Target: Cyanophage baseplate Pam3 plug gp18 domain-containing protein, from Acinetobacter.

Target sequence: MAIFKIPLISTNHRVNVALGKTTYTLQFIYRVNKWFVDILDLTGEYLIAAIPMVIGDNLLGQHQHIIQGGLYVSNTNEDEAHRFSDLGQTIQLYWSE

Starting nanobody, the first parent: QVQLVESGGGLVQPGGRLRLSCAASGFTYLINMMQWYRQSPGTERELVAAIMIRRGATDYGDSVKGRFTISRDNAKTTVYLEMNSLKPEDTATYYCSALAGRGQYWGRGTQVTVSS

Computed backbone of the complex, before any changes:
């Protein structure tokens, strides 16, 4: 059993990642001074949209019937602000079953 | 009052061993993940190890894989970092962190110095 760090870059982008036994597309979008993540299937259909990347709690807490497991955000900025350049730097995303 | 207290740091020779502890208290939310970070002067904080406190899943930074082990006590209120085969490059302040509720919490740090 392991924790996986989701590879991120500091721009709006998509990445294909395995979450458990299923591969999804994660789409990262910065808006209104905050990073958001969408989860799409591999055909591009939205499964879960516009999840705010809030620190500490499971981003999938309300979505266990869709994806069972946890996505967790850490932010090493002292002010906990979301800057566009922080994704993949001071803002990290972790997956654990 | 939420508190993370690190202990176990010190001066050790290259190739030596240390065990760090981080005791968590005062949390009103369940802790999801506990982490060890380290920082040397002039550098950014670097993730060393992480553990999902209730499920036990772990992760390690590439530079410490195979040498360091993160674990927790039965009460899941204390995490440990067993550091083996220490190198001068491991010299840093080591910080404990916890992800709980909608926050990330930090201890004050403990110094590890690896020097002959």
């Amino acid at each position: 059993m392991a924790i996986f760090k989701i590879p991120l870059i500091s721009t709006n982008h998509r990445v294909n990642v395995a979450l458990g036994k299923t591969t999804y597309t994660l789409q990262f979008i910065y808006r209104v001074n905050k990073w958001f993540v969408d989860i799409l299937d591999l055909t591009g259909e939205y499964l879960i949209a516009a999840i705010p990347m809030v620190i500490g709690d499971n981003l999938l807490g309300q979505h266990q019937h869709i994806i069972q497991g946890g996505l967790y955000v850490s932010n090493t900025n002292e002010d906990e602000a979301h800057r566009f350049s922080d994704l993949g730097q001071t803002i990290q995303l972790y997956w654990s079953e | 009052q939420v508190q993370l207290v690190e202990s176990g740091g010190g001066l050790v020779q290259p190739g030596g061993r240390l065990r760090l502890s981080c005791a968590a208290s005062g949390f009103t939310y369940l802790i999801n993940m506990m982490q060890w970070y380290r920082q040397s002067p002039g550098t950014e904080r670097e993730l060393v190890a992480a553990i999902m406190i209730r499920r036990g899943a772990t992760d390690y930074g590439d530079s410490v894989k195979g040498r360091f082990t993160i674990s927790r006590d039965n009460a899941k209120t204390t995490v440990y970092l067993e550091m083996n085969s220490l190198k001068p490059e491991d010299t840093a302040t080591y910080y404990c962190s916890a992800l709980a509720g909608r926050g990330q919490y930090w201890g004050r740090g403990t110094q590890v110095t690896v020097s002959s």

Structures and outcomes alike are computed, not measured: a model proposes each complex and judges how convincing its interface looks, so real binding remains unknown. Residues are numbered sequentially along each chain.

What happens if the binder's Gln35 to Arg, in CDR1, is joined by Thr58 to Val, in CDR2? This variant scores far below the parent. In the parent, Gln35 lies close to the target's Ser74 and Tyr94 with only slight contact, while Thr58 shares a backbone-to-backbone hydrogen bond with the target's Ile3. In the variant, the model settles on no reliable placement for either residue. Arg35 brings extra bulk and a positive charge to a snug spot, which may be the trouble, but the two mutations arrive together and the loss can't be assigned to one. The parent stays.

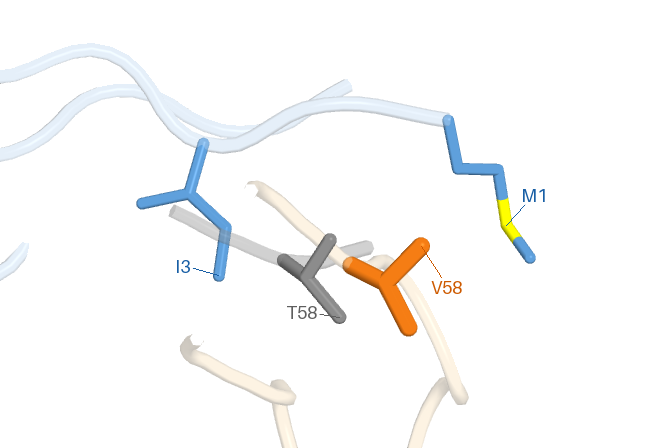
Thr58 to Val beside the target's Met1 and Ile3, with the old side chain in gray, the new one in orange and the target's residues in blue. The close-ups each come from a single predicted structure, whose polar contacts are dashed; the text counts only contacts that most of the models share.

Now take four mutations at once: Arg55 to Lys and Ala57 to Ser in CDR2, with Leu99 to Arg and Arg102 to Ala in CDR3. Can the interface absorb them all? By the model, it is far less likely to bind. The parent's Arg55 reaches the target's Glu97, resting against it and hydrogen-bonding to its backbone. Ala57 sits against Met1 and Ala2, Leu99 against Ser74, and Arg102 only brushes Ile55. None of these contacts can be read with confidence in the variant. Exchanging greasy Leu99 for a long, charged Arg is a plausible contributor, though nothing here isolates it. The parent is kept.

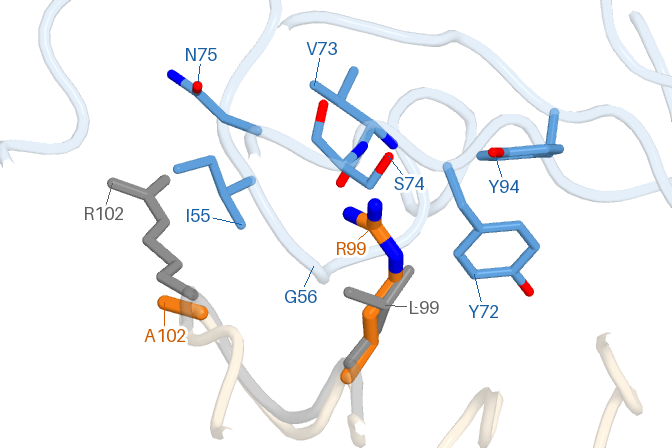
Leu99 to Arg and Arg102 to Ala, laid onto the parent's pose, near target residues including Ile55, Gly56, Ser74 and Asn75.

What does a single mutation in CDR3, Gly101 to Asn, do? It outperforms the parent in silico by a large margin. Curiously, the contacts get thinner. Gly101 has a backbone-to-backbone hydrogen bond with the target's Asp57, whereas Asn101 merely grazes that residue, and the binder's Asp59 loses its packing against Ile3. The listed contacts therefore don't explain the gain. What can be said is that Asn adds a small polar side chain where Gly had none, and that the model strongly prefers it. Asn101 is carried forward in the new parent.

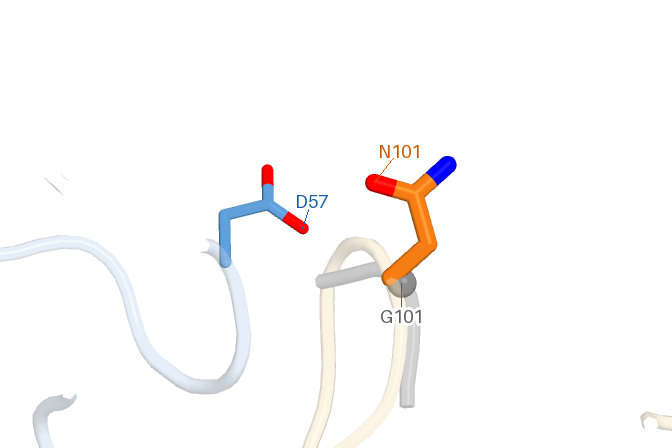
Gly101 to Asn, facing the target's Asp57.

Asp59, in CDR2, now has only slight contact with the target's Ile3. Would Asp59 to Arg, reversing the charge and adding length, make better use of the position? The mutation is predicted to diminish binding severely. The model moves the binder into a different pose, in which Arg59 has only fleeting contact with Met1 and Glu97. A long, charged side chain probably doesn't fit the parent's arrangement as it stands, so the arrangement gives way. The parent keeps Asp59.

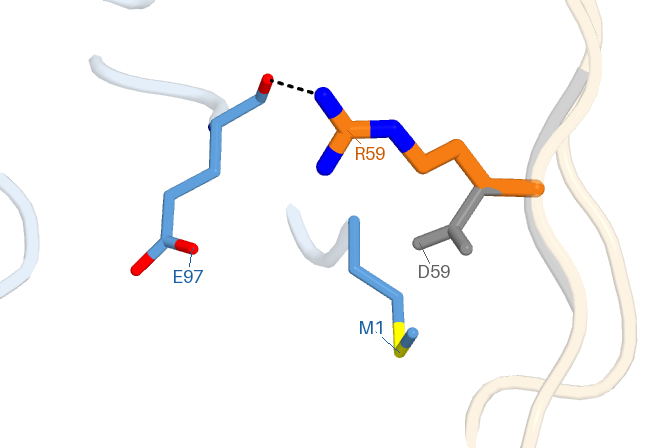
Asp59 to Arg near the target's Met1 and Glu97, with the old binder laid onto the new pose.

Consider next Leu30 to Ser in CDR1, Arg55 to Thr and Ala57 to Ser in CDR2, and Asn101 back to Gly in CDR3. Does this combination help? The modelled interface deteriorates greatly. Position 30 has no steady contact with the target before or after, and Ser57 still rests against Met1 and Ala2 as Ala57 did. Thr55 is too short to keep the hydrogen bond to Glu97's backbone and only skims Ser96 and Glu97. Gly101 regains its backbone bond with Asp57, and Leu99 gains packing against Gly56, yet neither rescues the score. Undoing the favored Asn101 probably accounts for part of the loss, though the other changes may share it. The parent is unchanged.

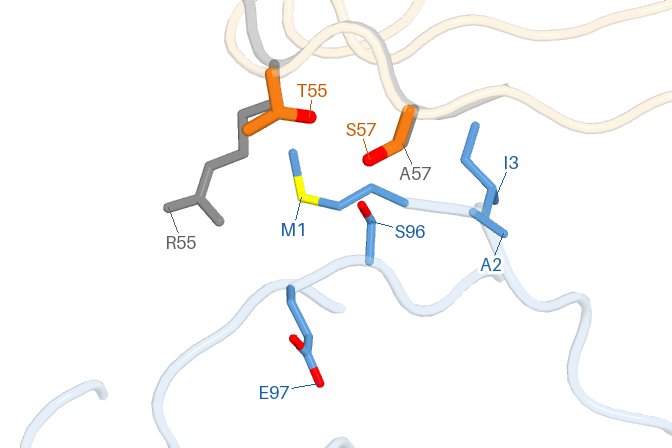
Ala57 to Ser and Arg55 to Thr near the target's Met1, Ala2, Ile3, Ser96 and Glu97.

How would more polar side chains suit this surface: Asn32 to Arg in CDR1, with Leu99 to Gln, Asn101 to Gln and Gly103 to Asn in CDR3? This variant, too, scores far below its parent. Asn32 normally hydrogen-bonds to the backbone of the target's Gly56 and lies against Tyr72. Leu99 covers Ser74, while Asn101 and Gly103 sit lightly by the stretch from Ile55 to Asp57. With all four replaced, the model offers no dependable interface. Arg32 is much larger than the compact Asn it replaces, which may disturb the fit, but the blame can't be divided. The parent goes on as before.

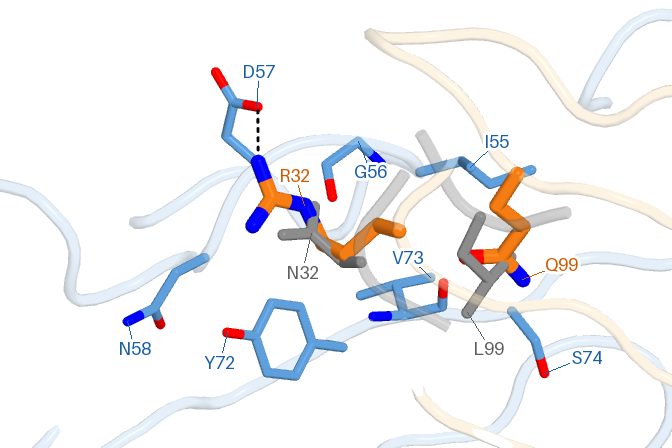
Asn32 to Arg and Leu99 to Gln around target residues including Gly56, Asp57, Tyr72 and Ser74.

Suppose Ala50 to Tyr and Thr58 to Leu enlarge CDR2, while Arg102 to Lys and Gln104 to Met alter CDR3. Is larger and greasier better? The model considers this variant far less likely to bind. In the parent, Gln104 packs against Ser74 and hydrogen-bonds to the backbone of Asn75. Thr58 has its backbone bond with Ile3, Ala50 just meets Ile3, and Arg102 lightly touches Ile55 and Asp57. The variant yields no trustworthy version of these contacts. Met104 can't replace the hydrogen bond made by Gln's side chain, a likely cost, although three other mutations accompany it. The parent holds.

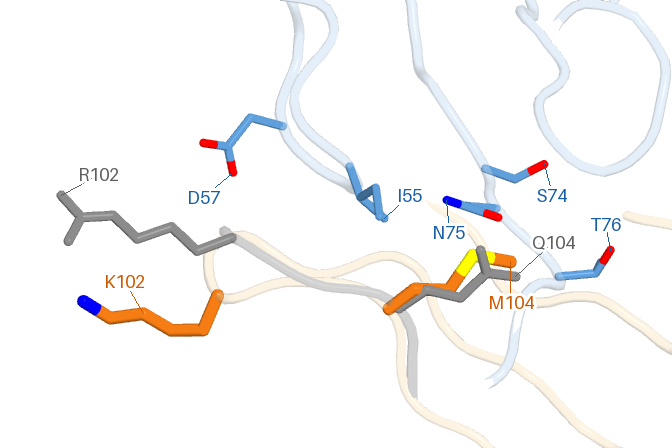
Arg102 to Lys and Gln104 to Met, laid onto the parent's pose, near the target's Ile55, Asp57, Ser74, Asn75 and Thr76.

Gly103 sits in CDR3 and has no side chain. Could Gly103 to Trp fill the space with a broad aromatic ring? In silico, it underperforms the parent by a wide margin. Gly103 has only slight contact with the target's Ile55 and Gly56, and with Trp there the model can't place the loop convincingly. Since this is the only mutation, the result belongs to it: Trp is probably too bulky for a place where the binder comes close to the target. Gly103 remains in the parent.

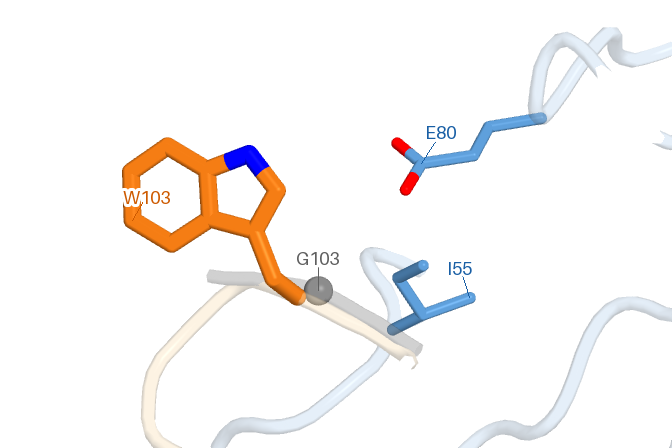
Gly103 to Trp near the target's Ile55 and Glu80.

What about a quieter exchange, Gln104 to His, one polar residue for another in CDR3? Binding is again predicted to diminish sharply. Gln104 does two jobs, lying against Ser74 and hydrogen-bonding to Asn75's backbone, and neither is reliably seen with His104. The ring has a different shape and reach from Gln's flexible amide, so polarity alone seems not to be enough. Here, too, a single mutation carries the whole effect, and the parent retains Gln104.

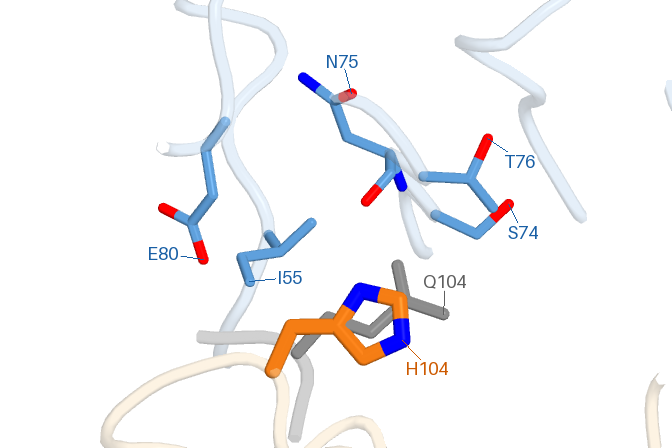
Gln104 to His among the target's Ile55, Ser74, Asn75, Thr76 and Glu80.

Return to CDR2 with a pair: Arg55 to Thr and Thr58 to Val. What does the model make of giving up a charge and a hydroxyl together? The modelled interface plainly improves. Yet Arg55's packing and hydrogen bond at Glu97 disappear, leaving Thr55 with a slight touch on Met1. At position 58, the backbone bond with Ile3 gives way to light contact with Met1, Ala2 and Ile3. Val's greasy side chain may suit those largely nonpolar neighbors, but the contact list alone doesn't account for the gain, nor does it separate the two mutations. Both enter the new parent.

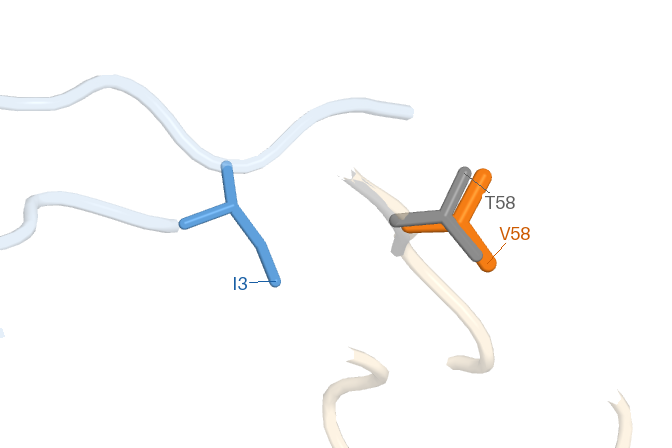
Thr58 to Val beside the target's Ile3.

With that background, what do four further mutations do: Arg54 to Asp and Asp59 to Arg in CDR2, and Asn101 to Arg and Arg102 to Asn in CDR3? This variant scores above its parent by a clear step. Arg59 now packs against Ile3, Lys5 and Tyr94 and hydrogen-bonds to Ile3's backbone, despite sitting near the like charge of Lys5. Arg101 rests on Asp57 and forms a salt bridge with it, a natural pairing of opposite charges that probably helps. Val58 gains a backbone-to-backbone bond with Met1. There is a price: position 102 loses its backbone hydrogen bond to Asp57, and Asn102 only brushes Ile55. Asp54, like Arg54, has no steady contact. The credit belongs to the group, and all four mutations are carried forward.

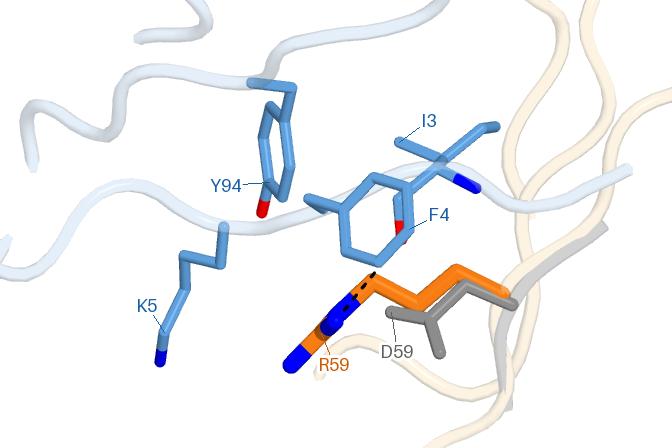
Asp59 to Arg surrounded by the target's Ile3, Phe4, Lys5 and Tyr94.

Can the loops be reshaped further, with Ala57 to Val and Val58 to Gly in CDR2, and Ala100 to Ile and Gly103 to Asp in CDR3? The variant falls far below the parent. The binder shifts to another pose, and none of the four positions keeps a steady contact. Gone are Ala57's packing on Met1 and Ala2 and Val58's backbone bonds with Met1 and Ile3, along with the light touches of Ala100 and Gly103 around Ile55 and Gly56. Gly58 has no side chain to offer the target, which may weaken that edge, but the four effects remain tangled. The parent survives intact.

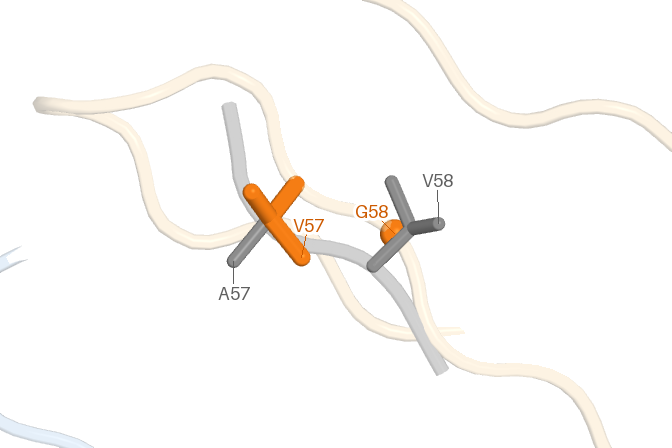
Ala57 to Val and Val58 to Gly, with the old binder laid onto the new pose and no target residue close enough to be drawn.

Does the interface tolerate Asn32 to Gln in CDR1 together with Arg101 to Val in CDR3? It is predicted to bind much more weakly. The parent's Asn32 hydrogen-bonds to Gly56's backbone and packs on Tyr72, while Arg101 holds its salt bridge with Asp57. Val101 has no charge and can't form that bridge, a probable part of the loss. Gln32 keeps the amide but is longer, and its own share is unknown. The model gives neither residue a dependable position, and the parent stands.

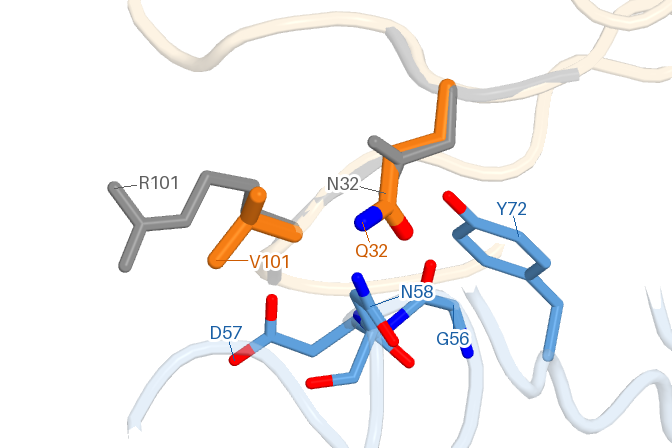
Asn32 to Gln and Arg101 to Val, laid onto the parent's pose, near the target's Gly56, Asp57, Asn58 and Tyr72.

If CDR2 is trimmed by Thr55 to Gly while CDR3 is enlarged by Gly103 to Tyr, do the two balance? The modelled interface worsens drastically. Thr55 had been packing against Met1; in the new, different pose, Gly55 instead skims Thr76, Asn77 and Glu78. Tyr103 lands lightly by Met1, Ala2 and Ile3, away from Gly103's old neighbors, Ile55 and Gly56. Tyr's bulk plausibly helps to push the loop out of place, though the loss at 55 may matter too. The parent is retained.

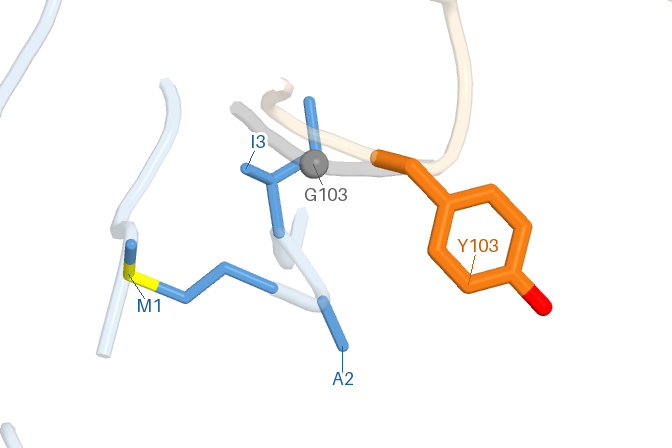
Gly103 to Tyr near the target's Met1, Ala2 and Ile3, with the old binder laid onto the new pose.

And two rings, from Gln35 to His in CDR1 and Gln104 to Trp in CDR3? By the model, this variant is far less likely to bind than its parent. Gln35 is only lightly engaged with Ser74 and Tyr94, but Gln104 has both its packing on Ser74 and its hydrogen bond to Asn75's backbone to lose. Neither new residue is placed with confidence. Trp104 is much larger than Gln, so crowding is a reasonable inference, with His35's part unresolved. The parent continues.

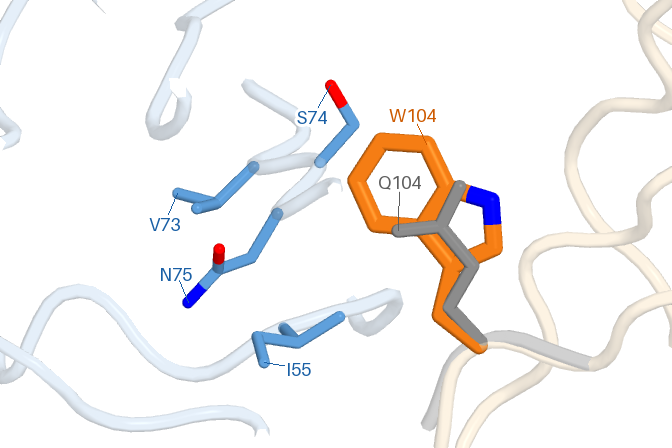
Gln104 to Trp, laid onto the parent's pose, near the target's Ile55, Val73, Ser74 and Asn75.

Finally, would a greasier CDR1, with Met33 to Phe and Gln35 to Leu, grip the target better? It underperforms the parent by a large margin in silico. Met33 packs against Ile3, Tyr72 and Tyr94, and Gln35 lightly meets Ser74 and Tyr94; the variant leaves both without a credible placement. Phe's rigid ring may fit less well than Met's flexible chain, but Leu35 also removes a polar group, and the pair can't be untangled. The parent is left as it is.

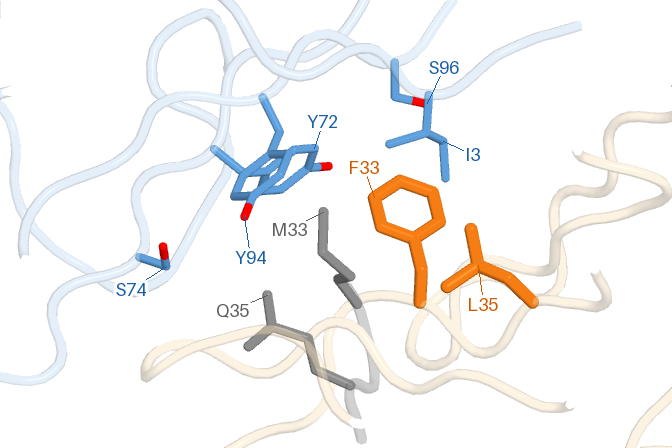
Met33 to Phe and Gln35 to Leu near the target's Ile3, Tyr72, Ser74, Tyr94 and Ser96.

The best design overall is therefore the variant that introduced Asp54, Arg59, Arg101 and Asn102, on top of Thr55 and Val58. It is predicted to be far better than the starting nanobody, with a confidently modelled interface.

Final sequence: QVQLVESGGGLVQPGGRLRLSCAASGFTYLINMMQWYRQSPGTERELVAAIMIDTGAVRYGDSVKGRFTISRDNAKTTVYLEMNSLKPEDTATYYCSALARNGQYWGRGTQVTVSS

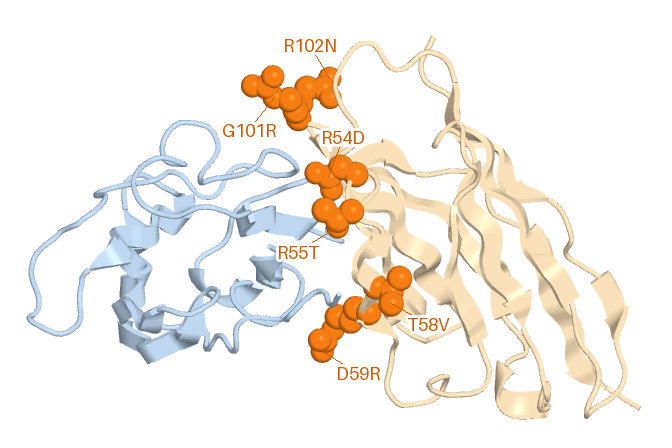
The whole final complex, with the target in pale blue, the binder in pale orange and the side chains that differ from the start as orange spheres.

So what does this target want from a binder? The predictions favor a compact, closely matched surface. Gln104 is the clearest anchor: its packing on Ser74 and bond to Asn75's backbone go with a good score, and His alone is enough to spoil it. Position 103 favors Gly; Trp alone fails badly, and Asn, Asp and Tyr fail in company. At 101, Asn alone is far better than Gly, and Arg, facing Asp57, belongs to the best combination, whereas Gln and Val appear only in losing groups.

Elsewhere the lessons are softer. Asn32 suits Gly56 and Tyr72, and Met33 and Leu99 supply greasy contact, but their replacements were never tested alone. The same doubt covers small Ala57 and polar Gln35, which are best left alone for now. At 55 and 58, Thr and Val succeed as a pair, though each also appears in a losing combination. Arg59 depends on its surroundings: it fails alone in an earlier parent, yet makes good contacts with Ile3 and Tyr94 in the final one.

What the predictions advise against is bulk beside Ile55 and Gly56, the loss of Gln104's side-chain hydrogen bond, and the assumption that more contacts always mean a better design. Asn101 scores far better with fewer.